# Mutating a nanobody against an archaeal PPC domain

Our target is a PPC domain-containing protein from a Candidatus Diapherotrites archaeon.

Target sequence: MEKQLVISFSDGEDVLAGIKEAVKQHDVDLARFRSADGCLKDFELISDDYKDLKGVPEEHFVDKVSGRVLKQKDENYSVDLHLTLLKKVASKTNPVSGELRKGLASGELTFILTLSSLKSMIH

Starting nanobody, numbered sequentially along the chain: DVQLVESGGGLVQPGGSLRLSCAASESIFRDHAMAWYRQGPGEQRELVAVIGILGSTDYADSVKGRFTISRDNAKNMVYLLMSNLRPEDTAVYYCNRLFGGPWGQGTQVTVSS

This is the structural model for those sequences.
Amino acid sequence: MEKQLVISFSDGEDVLAGIKEAVKQHDVDLARFRSADGCLKDFELISDDYKDLKGVPEEHFVDKVSGRVLKQKDENYSVDLHLTLLKKVASKTNPVSGELRKGLASGELTFILTLSSLKSMIH
Amino acid sequence: DVQLVESGGGLVQPGGSLRLSCAASESIFRDHAMAWYRQGPGEQRELVAVIGILGSTDYADSVKGRFTISRDNAKNMVYLLMSNLRPEDTAVYYCNRLFGGPWGQGTQVTVSS
Repeated sequence: MEKQLVISFSDGEDVLAGIKEAVKQHDVDLARFRSADGCLKDFELISDDYKDLKGVPEEHFVDKVSGRVLKQKDENYSVDLHLTLLKKVASKTNPVSGELRKGLASGELTFILTLSSLKSMIH
Repeated sequence: DVQLVESGGGLVQPGGSLRLSCAASESIFRDHAMAWYRQGPGEQRELVAVIGILGSTDYADSVKGRFTISRDNAKNMVYLLMSNLRPEDTAVYYCNRLFGGPWGQGTQVTVSS
């Protein structure tokens, strides 16, 4: 049975660190990103065209999210968070997609993940 | 005051279709992912479908392939097209932003032969 995990952030909170900590508290092997609502700021993104976006201060809507949080050795957790972002200030910009390297919540930001046990999936 | 008005529910036979509508105040709708939830008799309210600000969608496994969520940002409207309805889809359906506050009255969907 898969459970949902809702992770909520307030303005200025570190998104990747908070996701790691929330999933760690549930002690599961795998969590998968399903959806999100809110904005990021002050982020770094490895875009899908492999251009590194560093120090992007402007608030961006988070639309599509995908990827996973995976339990590693030594109680460490890896976060692979891919997102589509749109600059909030209307300036006729196209969305950008890529892997999040760092970023802060801008205002309220919430993620839904599903939690799974890999031990029960034998094929 | 926050306003959510769901409509389009009704009585339908198994295999039938319905299209639900949701009128939301700008304060709920603007800049948020929108969602449909449902609550069956004696059950907890559950998330059914999500649509992001750019139109990305996600669905509960129980409705995937049968339900379609859409939004009209100019009118602050959210829709749920339900196809191939089953008795277990019987519920009061609610719309809101994805992690929203006040709830509307909902709209009753009853699937019965």

Every structure and every effect on binding here is a prediction, presumably a sensible guess, but never a measurement.

## L54R

We begin in CDR2 with L54R, and the variant is a poorer predicted binder than the starting design. Leu54 rests against the target's Asp63, Leu86 and Pro95, and its backbone hydrogen-bonds to Asp63. With arginine, no reliable binding mode emerges. A long, charged side chain probably suits this partly greasy patch less well.

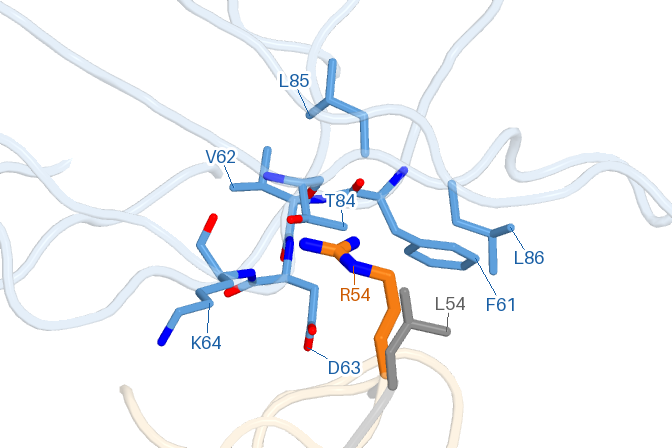
L54R overlaid on the earlier pose near target Asp63 and Leu86, with the old side chain gray, the new one orange and target residues blue. Dashes in these pictures mark polar contacts in a single prediction; only those that persist from model to model count as bonds in the text.

## L54I

The gentler L54I is also inferior by the score. Isoleucine is as hydrophobic as leucine, yet the nanobody's placement becomes uncertain. Shape may matter beside target Leu86 and Pro95, since isoleucine branches closer to the backbone. The starting design remains our template, the best so far.

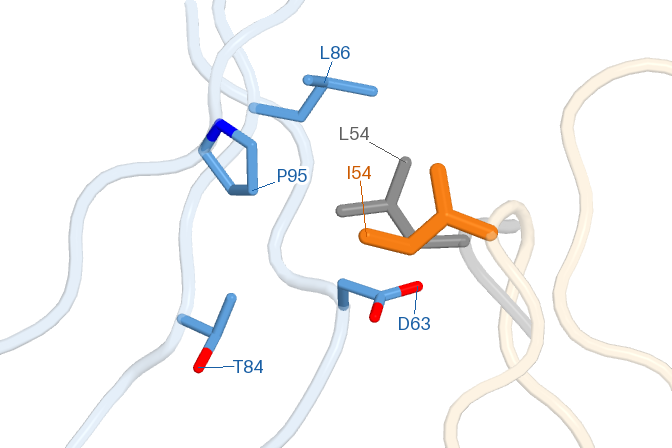
L54I beside target Asp63, Leu86 and Pro95.

## F99Q

In CDR3, F99Q is expected to give a far stronger binder. Phe99 lies against the target's Val6, Thr110 and Ile112. Glutamine instead hydrogen-bonds to the backbones of target Asp37 and Glu108, while its own backbone bonds to Asp37.

Contacts also appear elsewhere: the nanobody's Leu47 meets target Ile112, its Val50 meets Ser35, and its Tyr59 backbone bonds to Arg34. A polar residue plausibly suits this spot, where the target offers backbone groups as partners. We carry F99Q forward in the template.

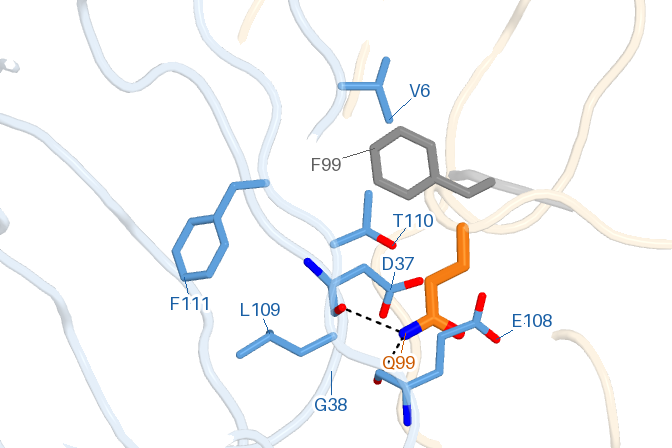
F99Q among target Val6, Asp37, Glu108 and Thr110.

## L98Y

Next door, L98Y makes a far poorer predicted binder. Leu98 sits on the target's Ser35, Ala36, Asp37 and Ile112. With tyrosine, the nanobody docks differently, and the new residue hydrogen-bonds to target Arg68, Asp80 and Gln72. The ring may be too bulky for the original site, and new bonds elsewhere need not mean progress.

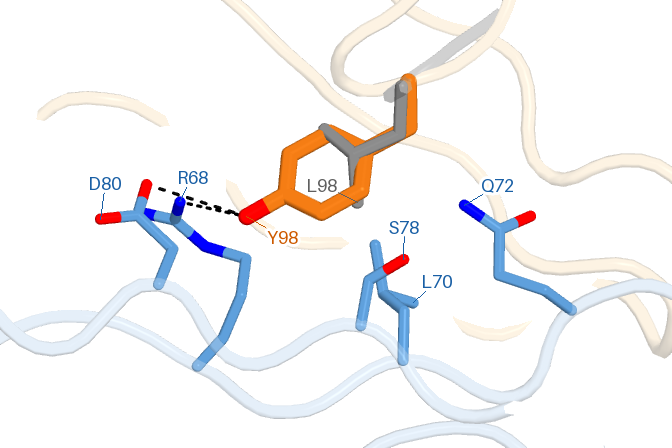
L98Y near target Arg68, Gln72 and Asp80, with the old binder overlaid on the new pose.

## H32Y

Turning to CDR1, we find H32Y far inferior by the score. His32 touches target Asp37 and hydrogen-bonds to it, whereas Tyr32 lies against target Lys73 in another binding arrangement. Presumably the longer tyrosine cannot put its donor group where histidine does.

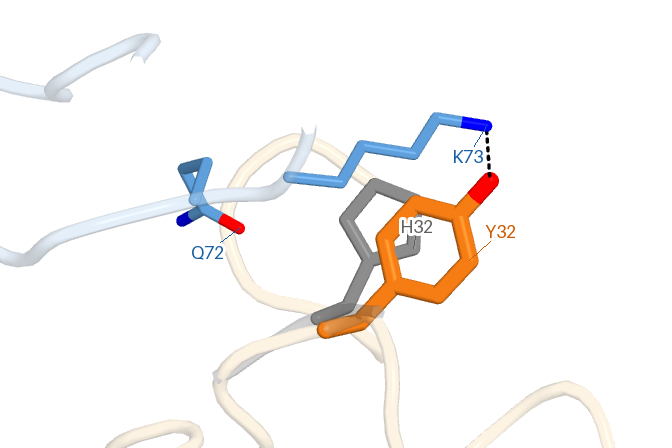
H32Y near target Gln72 and Lys73, with the old binder overlaid on the new pose.

## D58M

With D58M in CDR2, we expect a much weaker binder. Asp58 forms a salt bridge with the target's Arg34. Neutral methionine cannot replace that, and the variant finds no convincing position, which suggests that the charge pair helps hold the nanobody in place.

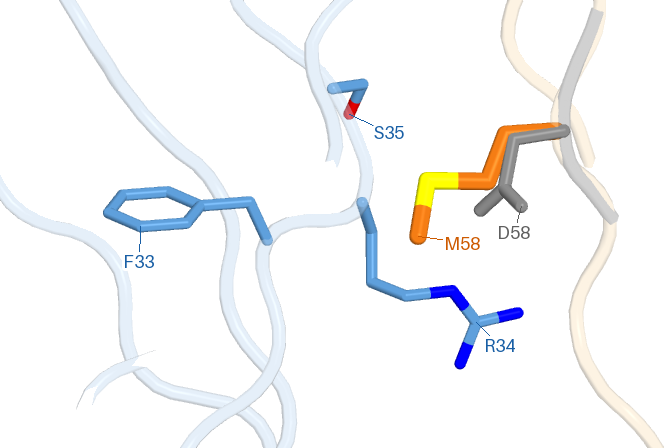
D58M overlaid on the earlier pose, beside target Phe33, Arg34 and Ser35.

## D31F

The CDR1 mutation D31F yields a much poorer predicted binder. Asp31 leans on the target's Phe61, so an aromatic partner might look attractive, and phenylalanine does keep that contact. Farther away, nanobody Leu47 leaves target Ile112, and the Gln99 backbone loses its bond to target Asp37. The ring may shift the whole fit, but the local contact does not explain the drop.

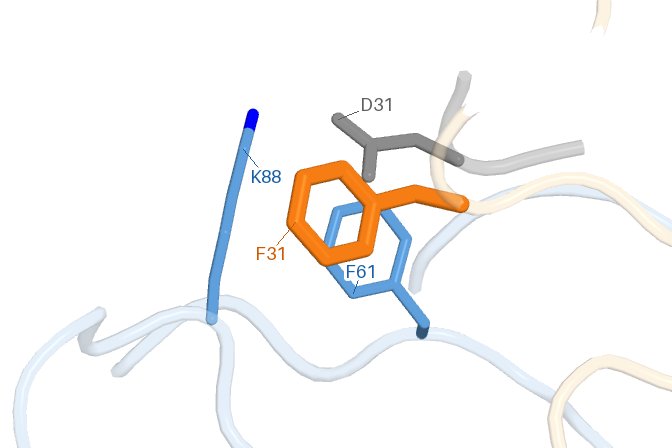
D31F beside target Phe61 and Lys88.

## L54I again

On the current template, L54I is once more inferior by the score. This time we have a complex to inspect. Ile54 keeps the backbone bond to target Asp63 and still touches Pro95, but misses Leu86, supporting the idea that shape matters. The nanobody's Gln99 also loses its backbone bond to target Asp37. A new salt bridge from nanobody Asp61 to target Arg34 does not rescue the variant.

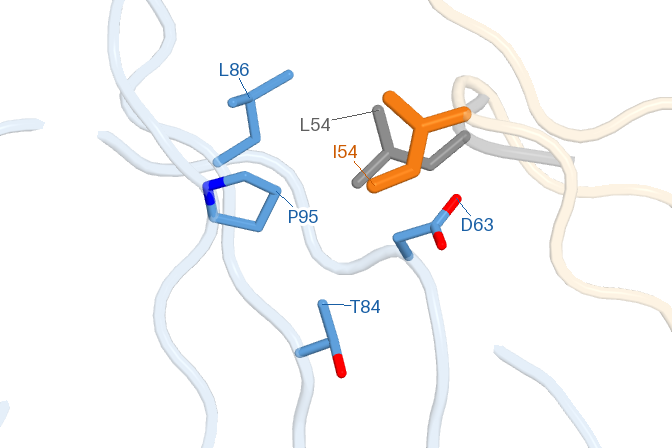
L54I with target Asp63, Thr84, Leu86 and Pro95.

## L54Q

L54Q is expected to be a far weaker binder. Glutamine reaches target Asp63 and Leu86, but gives up Pro95 and the backbone bond to Asp63. The nanobody's Ser56 and Tyr59 also lose their bonds to target Asp63 and Arg34, respectively. A polar amide seems to seat this loop less well than leucine does.

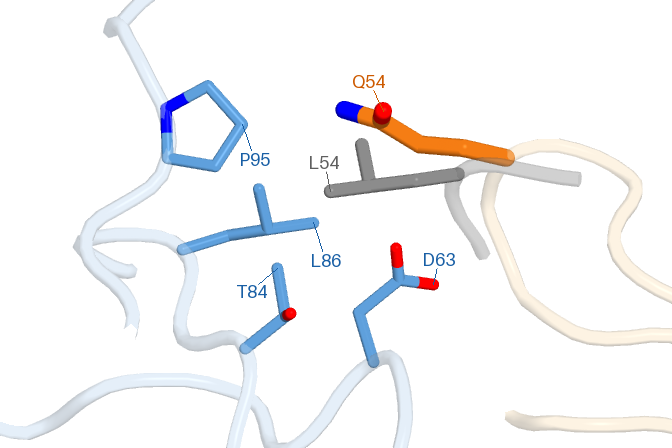
L54Q near target Asp63, Leu86 and Pro95.

## I53P

One residue earlier, I53P is far inferior by the score. Ile53 lies against target Phe61 and makes a backbone hydrogen bond to Asp63. Proline has no amide hydrogen to donate and restricts the loop's shape. Either could explain why this variant has no dependable predicted complex.

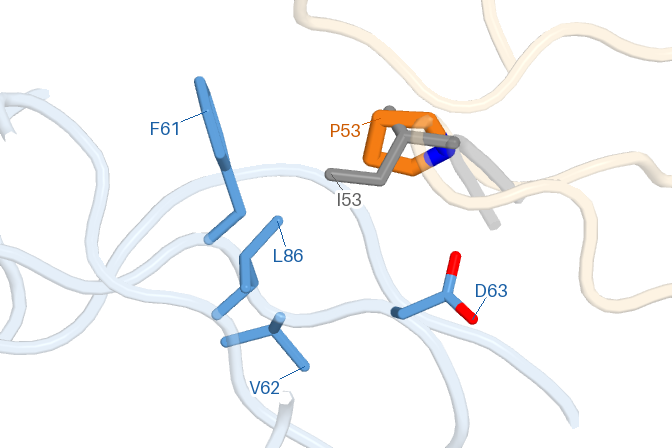
I53P beside target Phe61, Asp63 and Leu86.

## L98Q

Back in CDR3, L98Q gives a far poorer predicted binder. The nanobody adopts another pose, with glutamine touching target Leu70 and hydrogen-bonding to Gln72 and Ser78. Glutamine is near leucine in size, so the original site by target Ala36 and Ile112 probably prefers a nonpolar occupant.

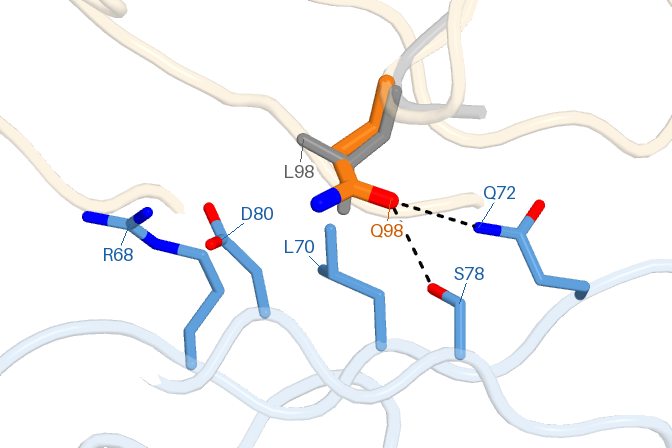
L98Q near target Leu70, Gln72 and Ser78, with the old binder overlaid on the new pose.

## G52Y

For G52Y in CDR2, the expectation is a much weaker binder. Gly52 only grazes the target's Asp63, and with tyrosine the nanobody cannot be placed reliably. There is probably too little room for a ring.

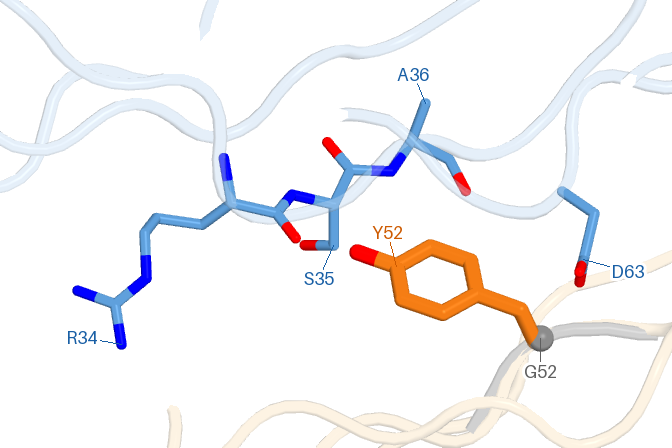
G52Y overlaid on the earlier pose, near target Arg34, Ser35 and Asp63.

## L98I

The conservative L98I comes out far inferior by the score. Isoleucine stays on target Ala36, Asp37 and Ile112, but trades Ser35 for Thr110. Its neighbor Gln99 loses hydrogen bonds to target Asp37 and Glu108, although nanobody Ser56 gains one to the backbone of target Asp63. Apparently hydrophobicity is not enough, and the branching has to fit too.

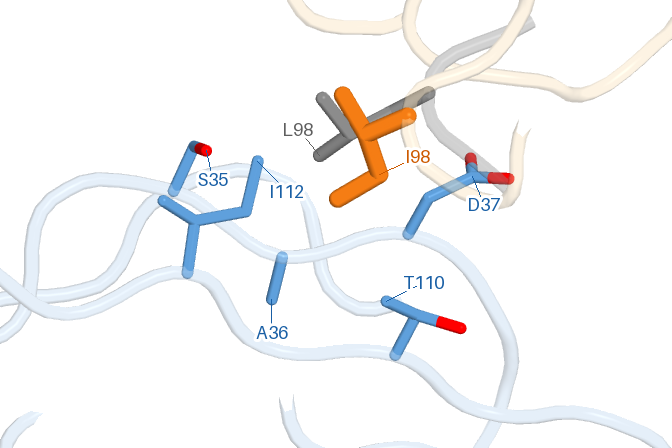
L98I among target Ser35, Asp37, Thr110 and Ile112.

## L98R

L98R is a much poorer predicted binder than the template. No trustworthy complex replaces the one in which leucine covers target Ala36 and Ile112. Arginine is both long and charged, so this agrees with a site that favors a compact hydrocarbon.

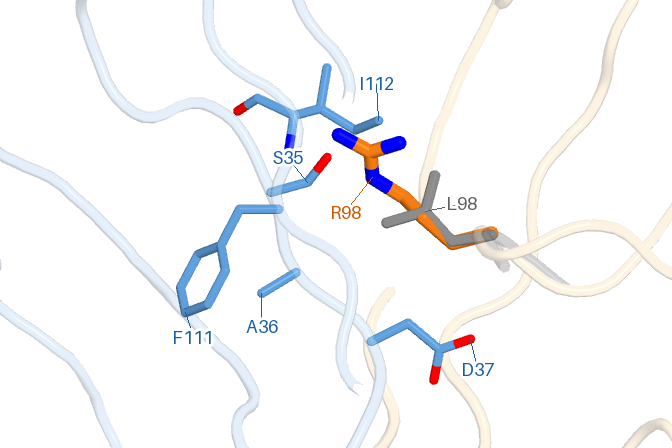
L98R overlaid on the earlier pose, near target Ala36, Asp37 and Ile112.

## Q99H

Q99H is about level with the template by the score. Histidine lies against target Val6 and Thr110, much as phenylalanine did. Glutamine's hydrogen bonds disappear, as does the contact between nanobody Leu47 and target Ile112.

So those interactions are not indispensable, and we should be wary of blaming earlier setbacks on their loss alone. Being smaller and more polar than phenylalanine may be what counts, though the contacts do not settle it. The template keeps Gln99.

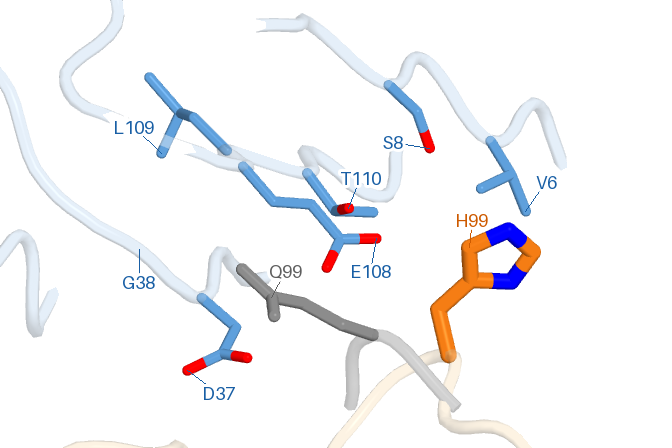
Q99H among target Val6, Asp37, Glu108 and Thr110.

## G52S

In CDR2, G52S makes a far better predicted binder. Where glycine hardly reaches the target's Asp63, serine nestles against it and adds a hydrogen bond. Nanobody Ile53 gains contact with target Leu86, while nanobody Ser56 gives up its own bond to Asp63. A small hydroxyl group seems to fit where tyrosine's ring does not. G52S joins the template.

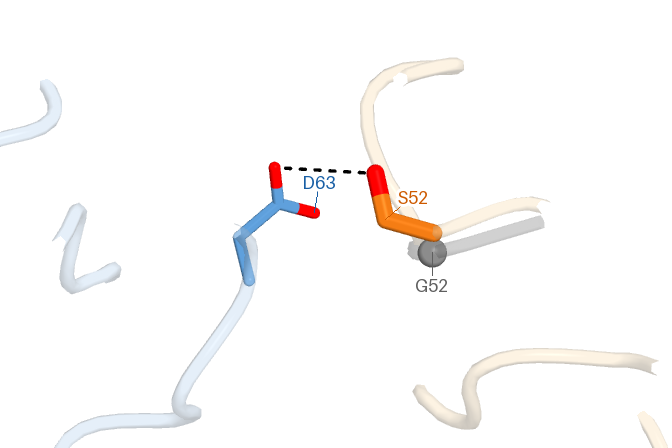
G52S beside target Asp63.

## L54R again

On this template, L54R is expected to be a weaker binder. Arginine preserves leucine's contacts with target Asp63, Leu86 and Pro95, including the backbone bond. Elsewhere, nanobody Ser56 leaves target Lys64, and Gln99 swaps its bond to the target's Glu108 backbone for one to Asp37. The local contacts do not explain the decline, though placing a charge against a nonpolar patch may carry a cost. We keep Leu54.

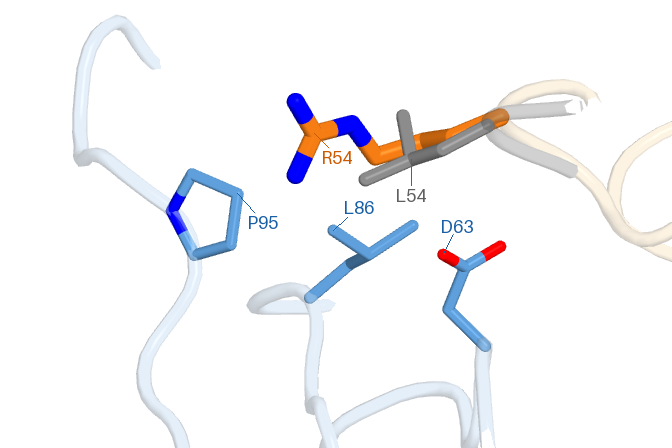
L54R with target Asp63, Leu86 and Pro95.

## The resulting design

The best design combines F99Q and G52S. It is expected to be a far stronger binder than the start, and its interface is predicted with confidence.

Final sequence: DVQLVESGGGLVQPGGSLRLSCAASESIFRDHAMAWYRQGPGEQRELVAVISILGSTDYADSVKGRFTISRDNAKNMVYLLMSNLRPEDTAVYYCNRLQGGPWGQGTQVTVSS

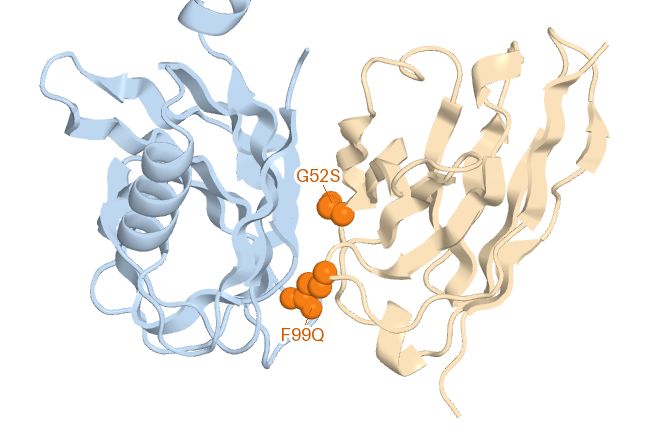
The whole final complex, with the target pale blue, the nanobody pale orange and the G52S and F99Q side chains as orange spheres.

## What this target wants

The predictions favor a binder organized around two target aspartates. At Asp63, they favor a small hydrogen-bond donor at nanobody position 52, with backbone bonds from Ile53 and Leu54. Those two hydrophobic side chains cover the target's Phe61, Leu86 and Pro95.

Around target Asp37, they favor hydrogen bonds from nanobody His32 and the Ala33 backbone, leucine at 98, and glutamine or histidine rather than phenylalanine at 99. They also favor keeping nanobody Asp58 paired with target Arg34.

They argue against large aromatic rings at nanobody positions 31, 32, 52 and 98, proline at 53, and polar or charged replacements for Leu54 and Leu98. At both leucines even isoleucine is disfavored, so match the shape as well as the chemistry.